Target, L-rhamnose mutarotase from an Acidobacteriota bacterium: MRQAFILTIRPGMEERYRETHRAVWPELIVEASRAGIRNHSSFVNGRTVFVYVEADNIDEANEKLMQVPIKLRWNKFMEDILEPGSTPLEEVFHMD

Starting minibinder: MTREEREAKLRELEAEVEGVPPKHRRMMRKFAAKARQLLDAGDFEEFDILNDQVTKMVRSGDFYYYMRLR

Every structure and change in binding described here is a computed prediction, not a measurement.

## Mutant 1

Is the target predicted to be bound less tightly after the binder mutations Glu46Lys/Tyr65Phe/Arg68Lys?

Prediction: Yes, far less tightly than by the starting design, which remains the reference. Position 46, in binder helix 3, loses its salt bridge to target Arg73, while loop positions 65 and 68 lose hydrogen bonds to the target's Glu83 backbone and Ser86. All three still pack, so the polar losses may matter, though no single mutation can be blamed.

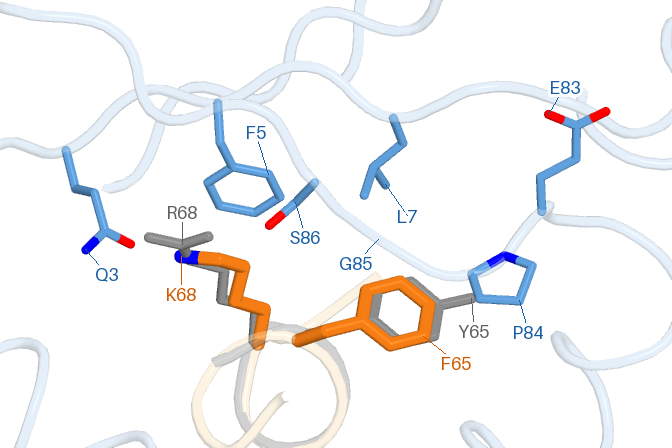
Tyr65Phe/Arg68Lys near target Phe5, Glu83 and Ser86, with old side chains gray, new ones orange and target residues blue. Only one of the repeated predictions is pictured each time, with dashes for its possible hydrogen bonds; the text goes by what most predictions agree on, which may be fewer bonds.

## Mutant 2

What is your best estimate: does Gln53Tyr strengthen, weaken or preserve binding?

Prediction: It weakens it greatly, by this estimate. In helix 3, tyrosine keeps the hydrogen bond to target Asn75 and adds packing against Met66 and Leu72, but loses glutamine's bond to the Leu72 backbone. Two helix 2 contacts also vanish, suggesting that the bulky ring shifts the fit.

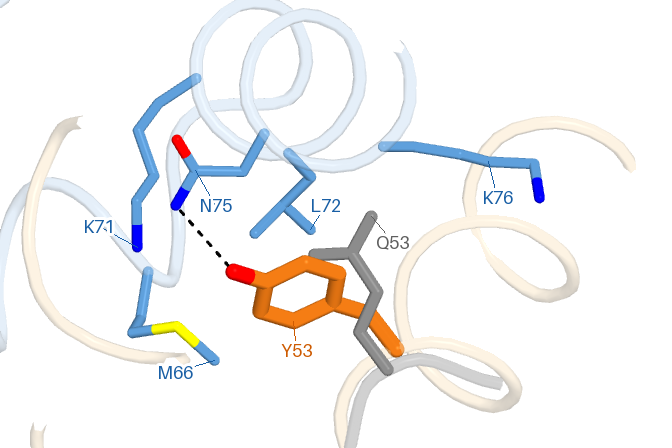
Gln53Tyr beside target Met66, Leu72 and Asn75.

## Mutant 3

Can you tell whether Ile49Leu is expected to compromise binding?

Prediction: It isn't; it strengthens predicted binding and becomes the reference. This helix 3 residue still rests against target Leu72 and now reaches Lys76, so leucine's shape may fit better. Binder Tyr66 also gains contacts with target Asn75 and Glu79.

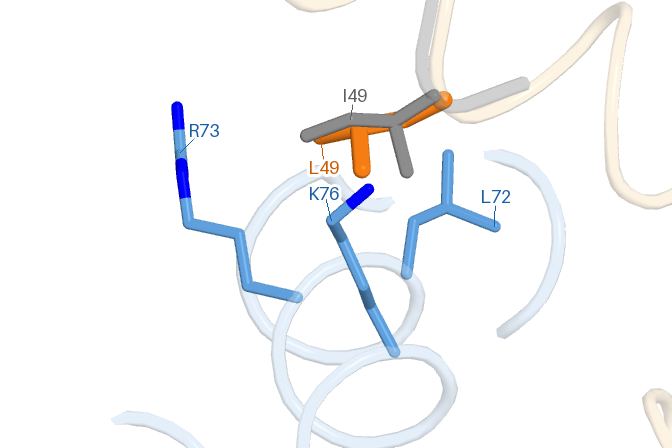
Ile49Leu beside target Leu72, Arg73 and Lys76.

## Mutant 4

Is modelled binding preserved, improved or reduced following Phe31Glu?

Prediction: Reduced. In helix 2, phenylalanine lies against target Glu63, Met66 and Gln67. Glutamate keeps the Met66 contact and hydrogen-bonds to Gln67, but leaves Glu63. An acid probably substitutes poorly for a ring so near another acid.

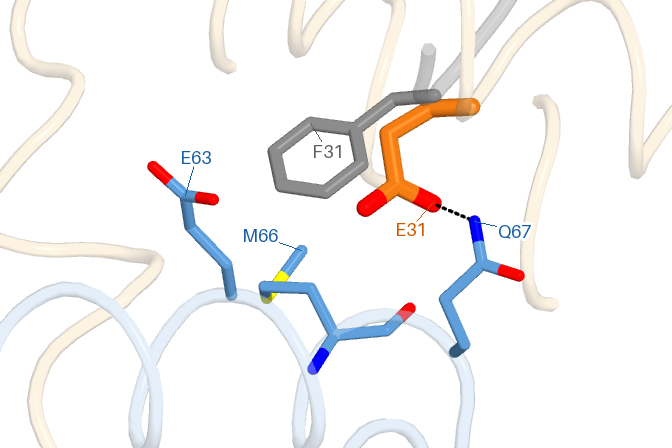
Phe31Glu beside target Glu63, Met66 and Gln67.

## Mutant 5

Does Phe31His/Lys34Leu/Met67Tyr improve predicted binding?

Prediction: No, it makes it worse. Of the three target residues that Phe31 touches, histidine retains only Met66. Leu34 in helix 2 meets target Gln67, while Tyr67 in the loop keeps methionine's packing but loses a backbone hydrogen bond to target Lys71. Either loss could contribute.

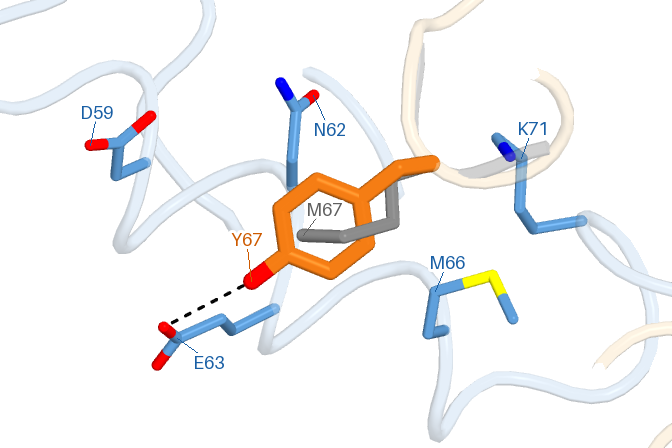
Met67Tyr beside target Asn62, Glu63, Met66 and Lys71.

## Mutant 6

Hypothetically, would Phe31Lys/Glu45Ile/Leu50Phe make computed binding worse or better?

Prediction: Neither, roughly, so the reference stays. Lys31 trades the ring's packing for a salt bridge to target Glu63. In helix 3, Phe50 covers target Met66 as well as Leu72, and position 45 still only grazes target Arg73. Gains and losses may cancel.

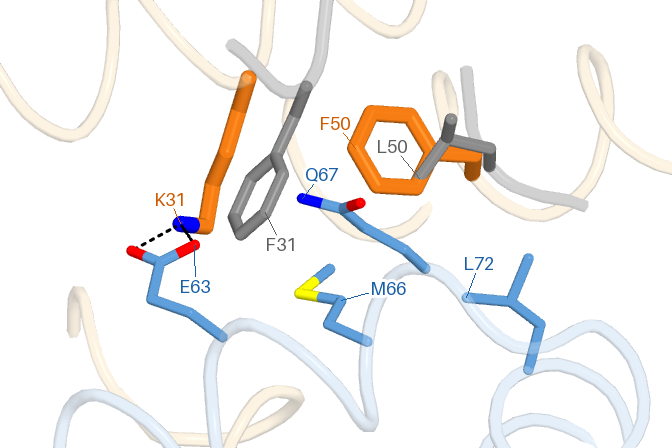
Phe31Lys/Leu50Phe beside target Glu63, Met66, Gln67 and Leu72.

## Mutant 7

Is the target predicted to be bound less tightly after Phe31Lys alone?

Prediction: Yes, far less tightly. Lysine hydrogen-bonds to the target's Gln67 and Glu63 backbone, but the ring's packing is gone. This suggests that the other mutations in mutant 6 compensate, perhaps through Phe50 covering target Met66.

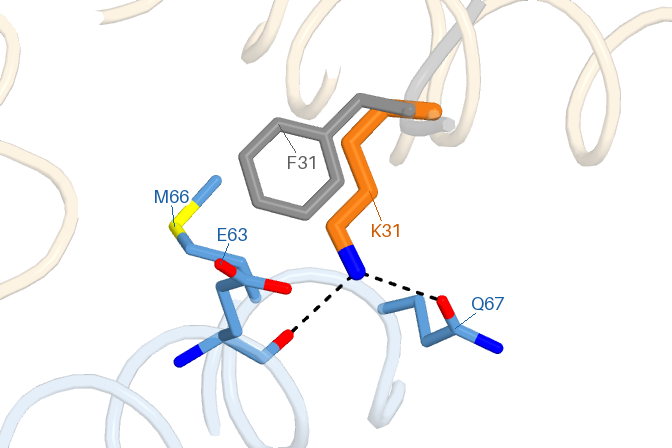
Phe31Lys beside target Glu63, Met66 and Gln67.

## Mutant 8

By your best estimate, does Glu46Ile strengthen, weaken or preserve binding?

Prediction: It strengthens it, by this estimate, and joins Ile49Leu in the reference. Isoleucine gives up the salt bridge to target Arg73 but stays against Pro69, while binder Leu49 gains packing with that arginine. A nonpolar side chain may suit the proline's surface better than a charged one.

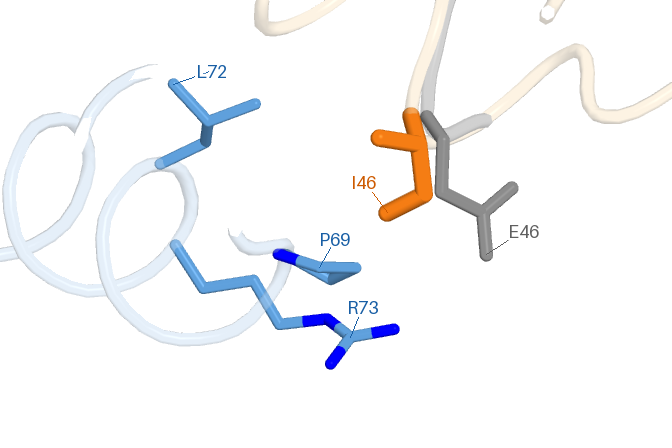
Glu46Ile beside target Pro69, Leu72 and Arg73.

## Mutant 9

Would you expect Glu45His/Leu50Arg/Arg70Phe to compromise binding?

Prediction: Yes, predicted binding is severely compromised. In the reference, Glu45 pairs with target Arg73, Leu50 touches target Leu72, and the terminal Arg70 lies against target Leu7 and Leu82. The mutant cannot be placed reliably on the target, so there are no new contacts to explain the result.

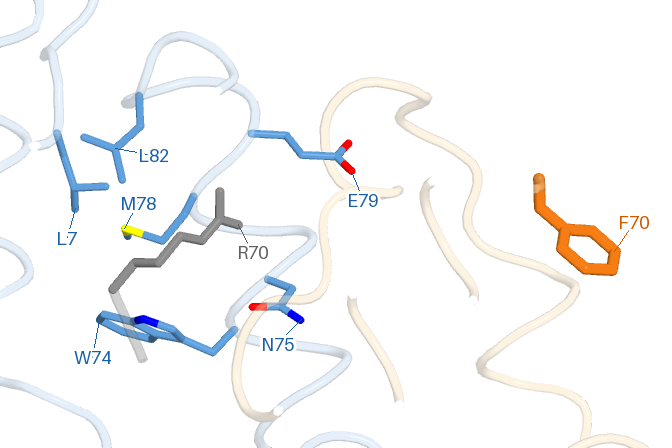
Arg70Phe, overlaid on the reference's pose, beside target Leu7, Trp74, Asn75 and Leu82.

## Mutant 10

Following Lys34Phe/Asp62Lys/Tyr66Thr, is modelled binding preserved, improved or reduced?

Prediction: Reduced. In the loop, Thr66 keeps the backbone hydrogen bonds but loses tyrosine's packing against target Asn75 and Glu79 and its hydrogen bond to Glu79. Phe34 still meets target Gln67, and loop position 62 remains peripheral. Losing the tyrosine is a plausible cause, though untested alone.

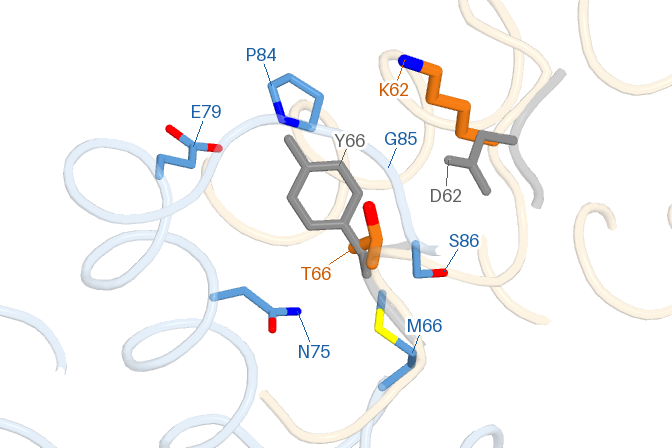
Asp62Lys/Tyr66Thr near target Met66, Asn75, Glu79 and Gly85.

## Mutant 11

Does Arg68Tyr improve predicted binding?

Prediction: No, it is roughly neutral and is not kept. Tyrosine holds the contact with target Phe5, adds packing against Gln3 and Ser86, and makes a backbone hydrogen bond to Lys71. These gains may offset losing arginine's hydrogen bond to target Ser86.

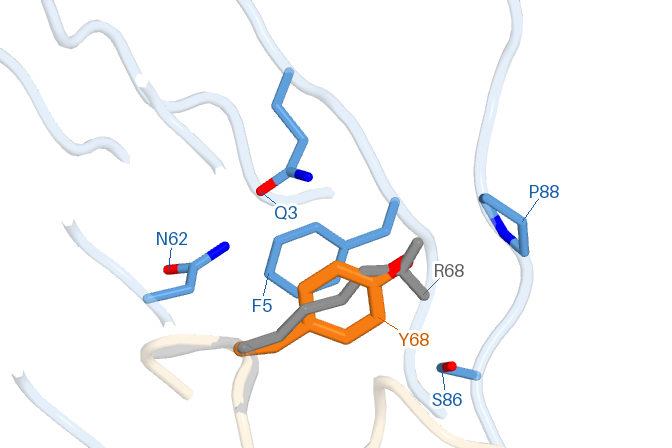
Arg68Tyr beside target Gln3, Phe5 and Ser86.

## Mutant 12

Hypothetically, would Lys30Arg leave computed binding worse or better?

Prediction: Neither better nor worse, and lysine stays. Both side chains form a salt bridge from helix 2 to target Glu63, suggesting that the charge matters more than the packing that arginine gives up.

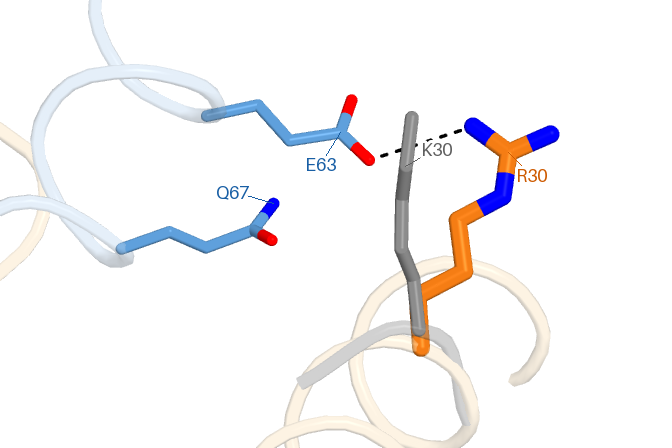
Lys30Arg beside target Glu63 and Gln67.

## Mutant 13

Is the target expected to be bound less tightly after Gln37Glu?

Prediction: No, about equally tightly, and the reference is unchanged. Neither side chain at this helix 2 position makes a lasting contact with the target, which probably explains the indifference.

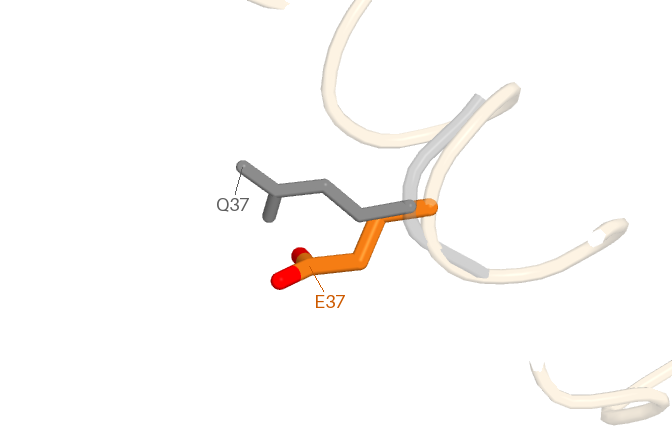
Gln37Glu, with no target residue near enough to draw.

## Mutant 14

Would you estimate that Leu49Ile/Tyr66Arg/Arg70Glu strengthens, weakens or preserves binding?

Prediction: It weakens it, by this estimate. Ile49 reverses an earlier gain and loses contact with target Arg73. Arg66 exchanges the hydrogen bond to target Glu79 for one to the Leu82 backbone and brings its positive charge near target Arg10. Glu70 keeps arginine's contacts, so the first two mutations seem the likelier causes.

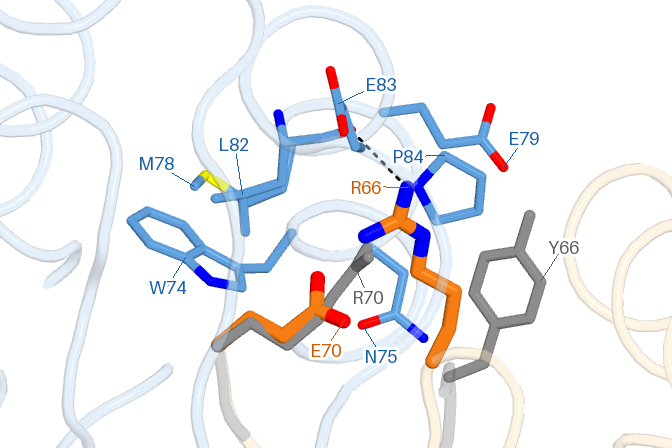
Tyr66Arg/Arg70Glu near target Asn75, Glu79 and Leu82.

## Mutant 15

Can you tell whether Met27Arg/Glu45Ala/Tyr65Trp compromises predicted binding?

Prediction: It doesn't; it strengthens it, and all three mutations enter the reference. In helix 2, Arg27 packs and forms a salt bridge with target Glu63, where methionine has no consistent contact. Ala45 drops a salt bridge to target Arg73, and Trp65 stays against target Pro84 and Gly85 without tyrosine's bond to the Glu83 backbone. The new charge pair may drive the gain, but no mutant isolates it.

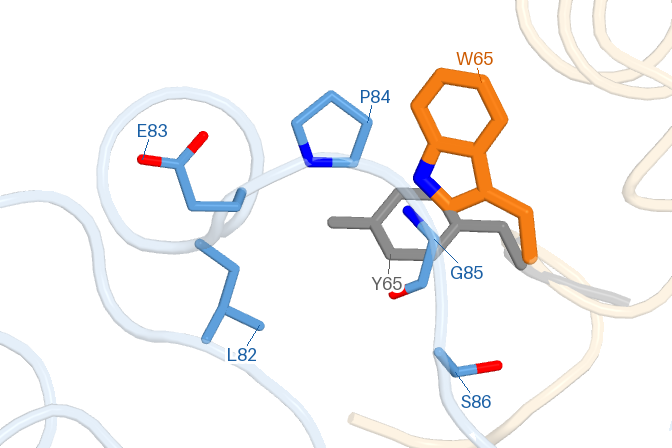
Tyr65Trp beside target Glu83, Pro84 and Gly85.

## Mutant 16

Is computed binding preserved, improved or reduced following Ile46Ala?

Prediction: Preserved, and isoleucine stays. Alanine still touches target Pro69, suggesting that the earlier gain here owes more to removing glutamate than to isoleucine's bulk.

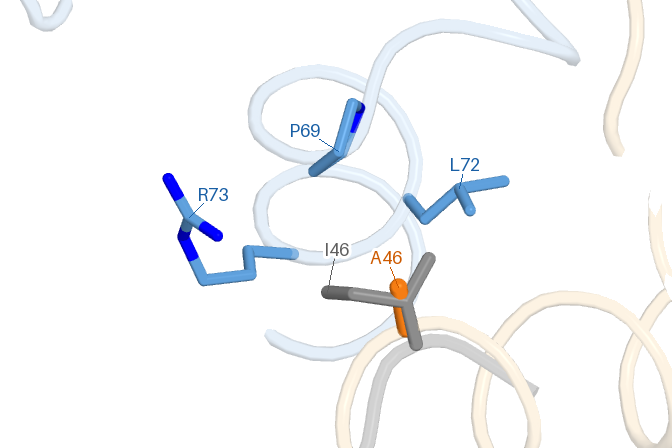
Ile46Ala beside target Pro69, Leu72 and Arg73.

## What the predictions favor

The best design carries Met27Arg/Glu45Ala/Glu46Ile/Ile49Leu/Tyr65Trp and is predicted to bind far better than the start: MTREEREAKLRELEAEVEGVPPKHRRRMRKFAAKARQLLDAGDFAIFDLLNDQVTKMVRSGDFYWYMRLR

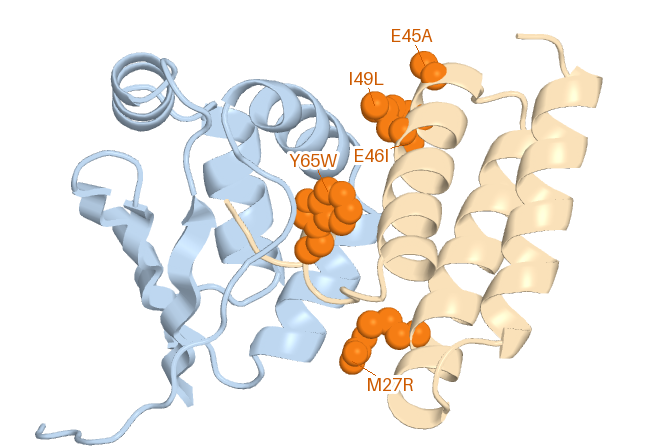
The final complex, with the target pale blue, the binder pale orange and side chains that differ from the start as orange spheres.

In binder helix 2, the predictions favor positive charges at 27 and 30 facing target Glu63, and phenylalanine at 31 against target Met66 and Gln67. In helix 3, they favor a nonpolar residue at 46 against target Pro69, leucine at 49 and a hydrophobic residue at 50 against target Leu72, and glutamine at 53 bonding to the target's Asn75 and Leu72 backbone.

In the binder's loop, where most evidence comes from combined mutations, the favored design has aromatic residues at 65 and 66, while either arginine or tyrosine serves at 68 against target Phe5. Binder Met67, Leu69 and Arg70 supply further packing. The predictions argue against a polar or charged residue at 31 without compensation, against tyrosine at 53 and, less certainly, against giving up the ring at 66.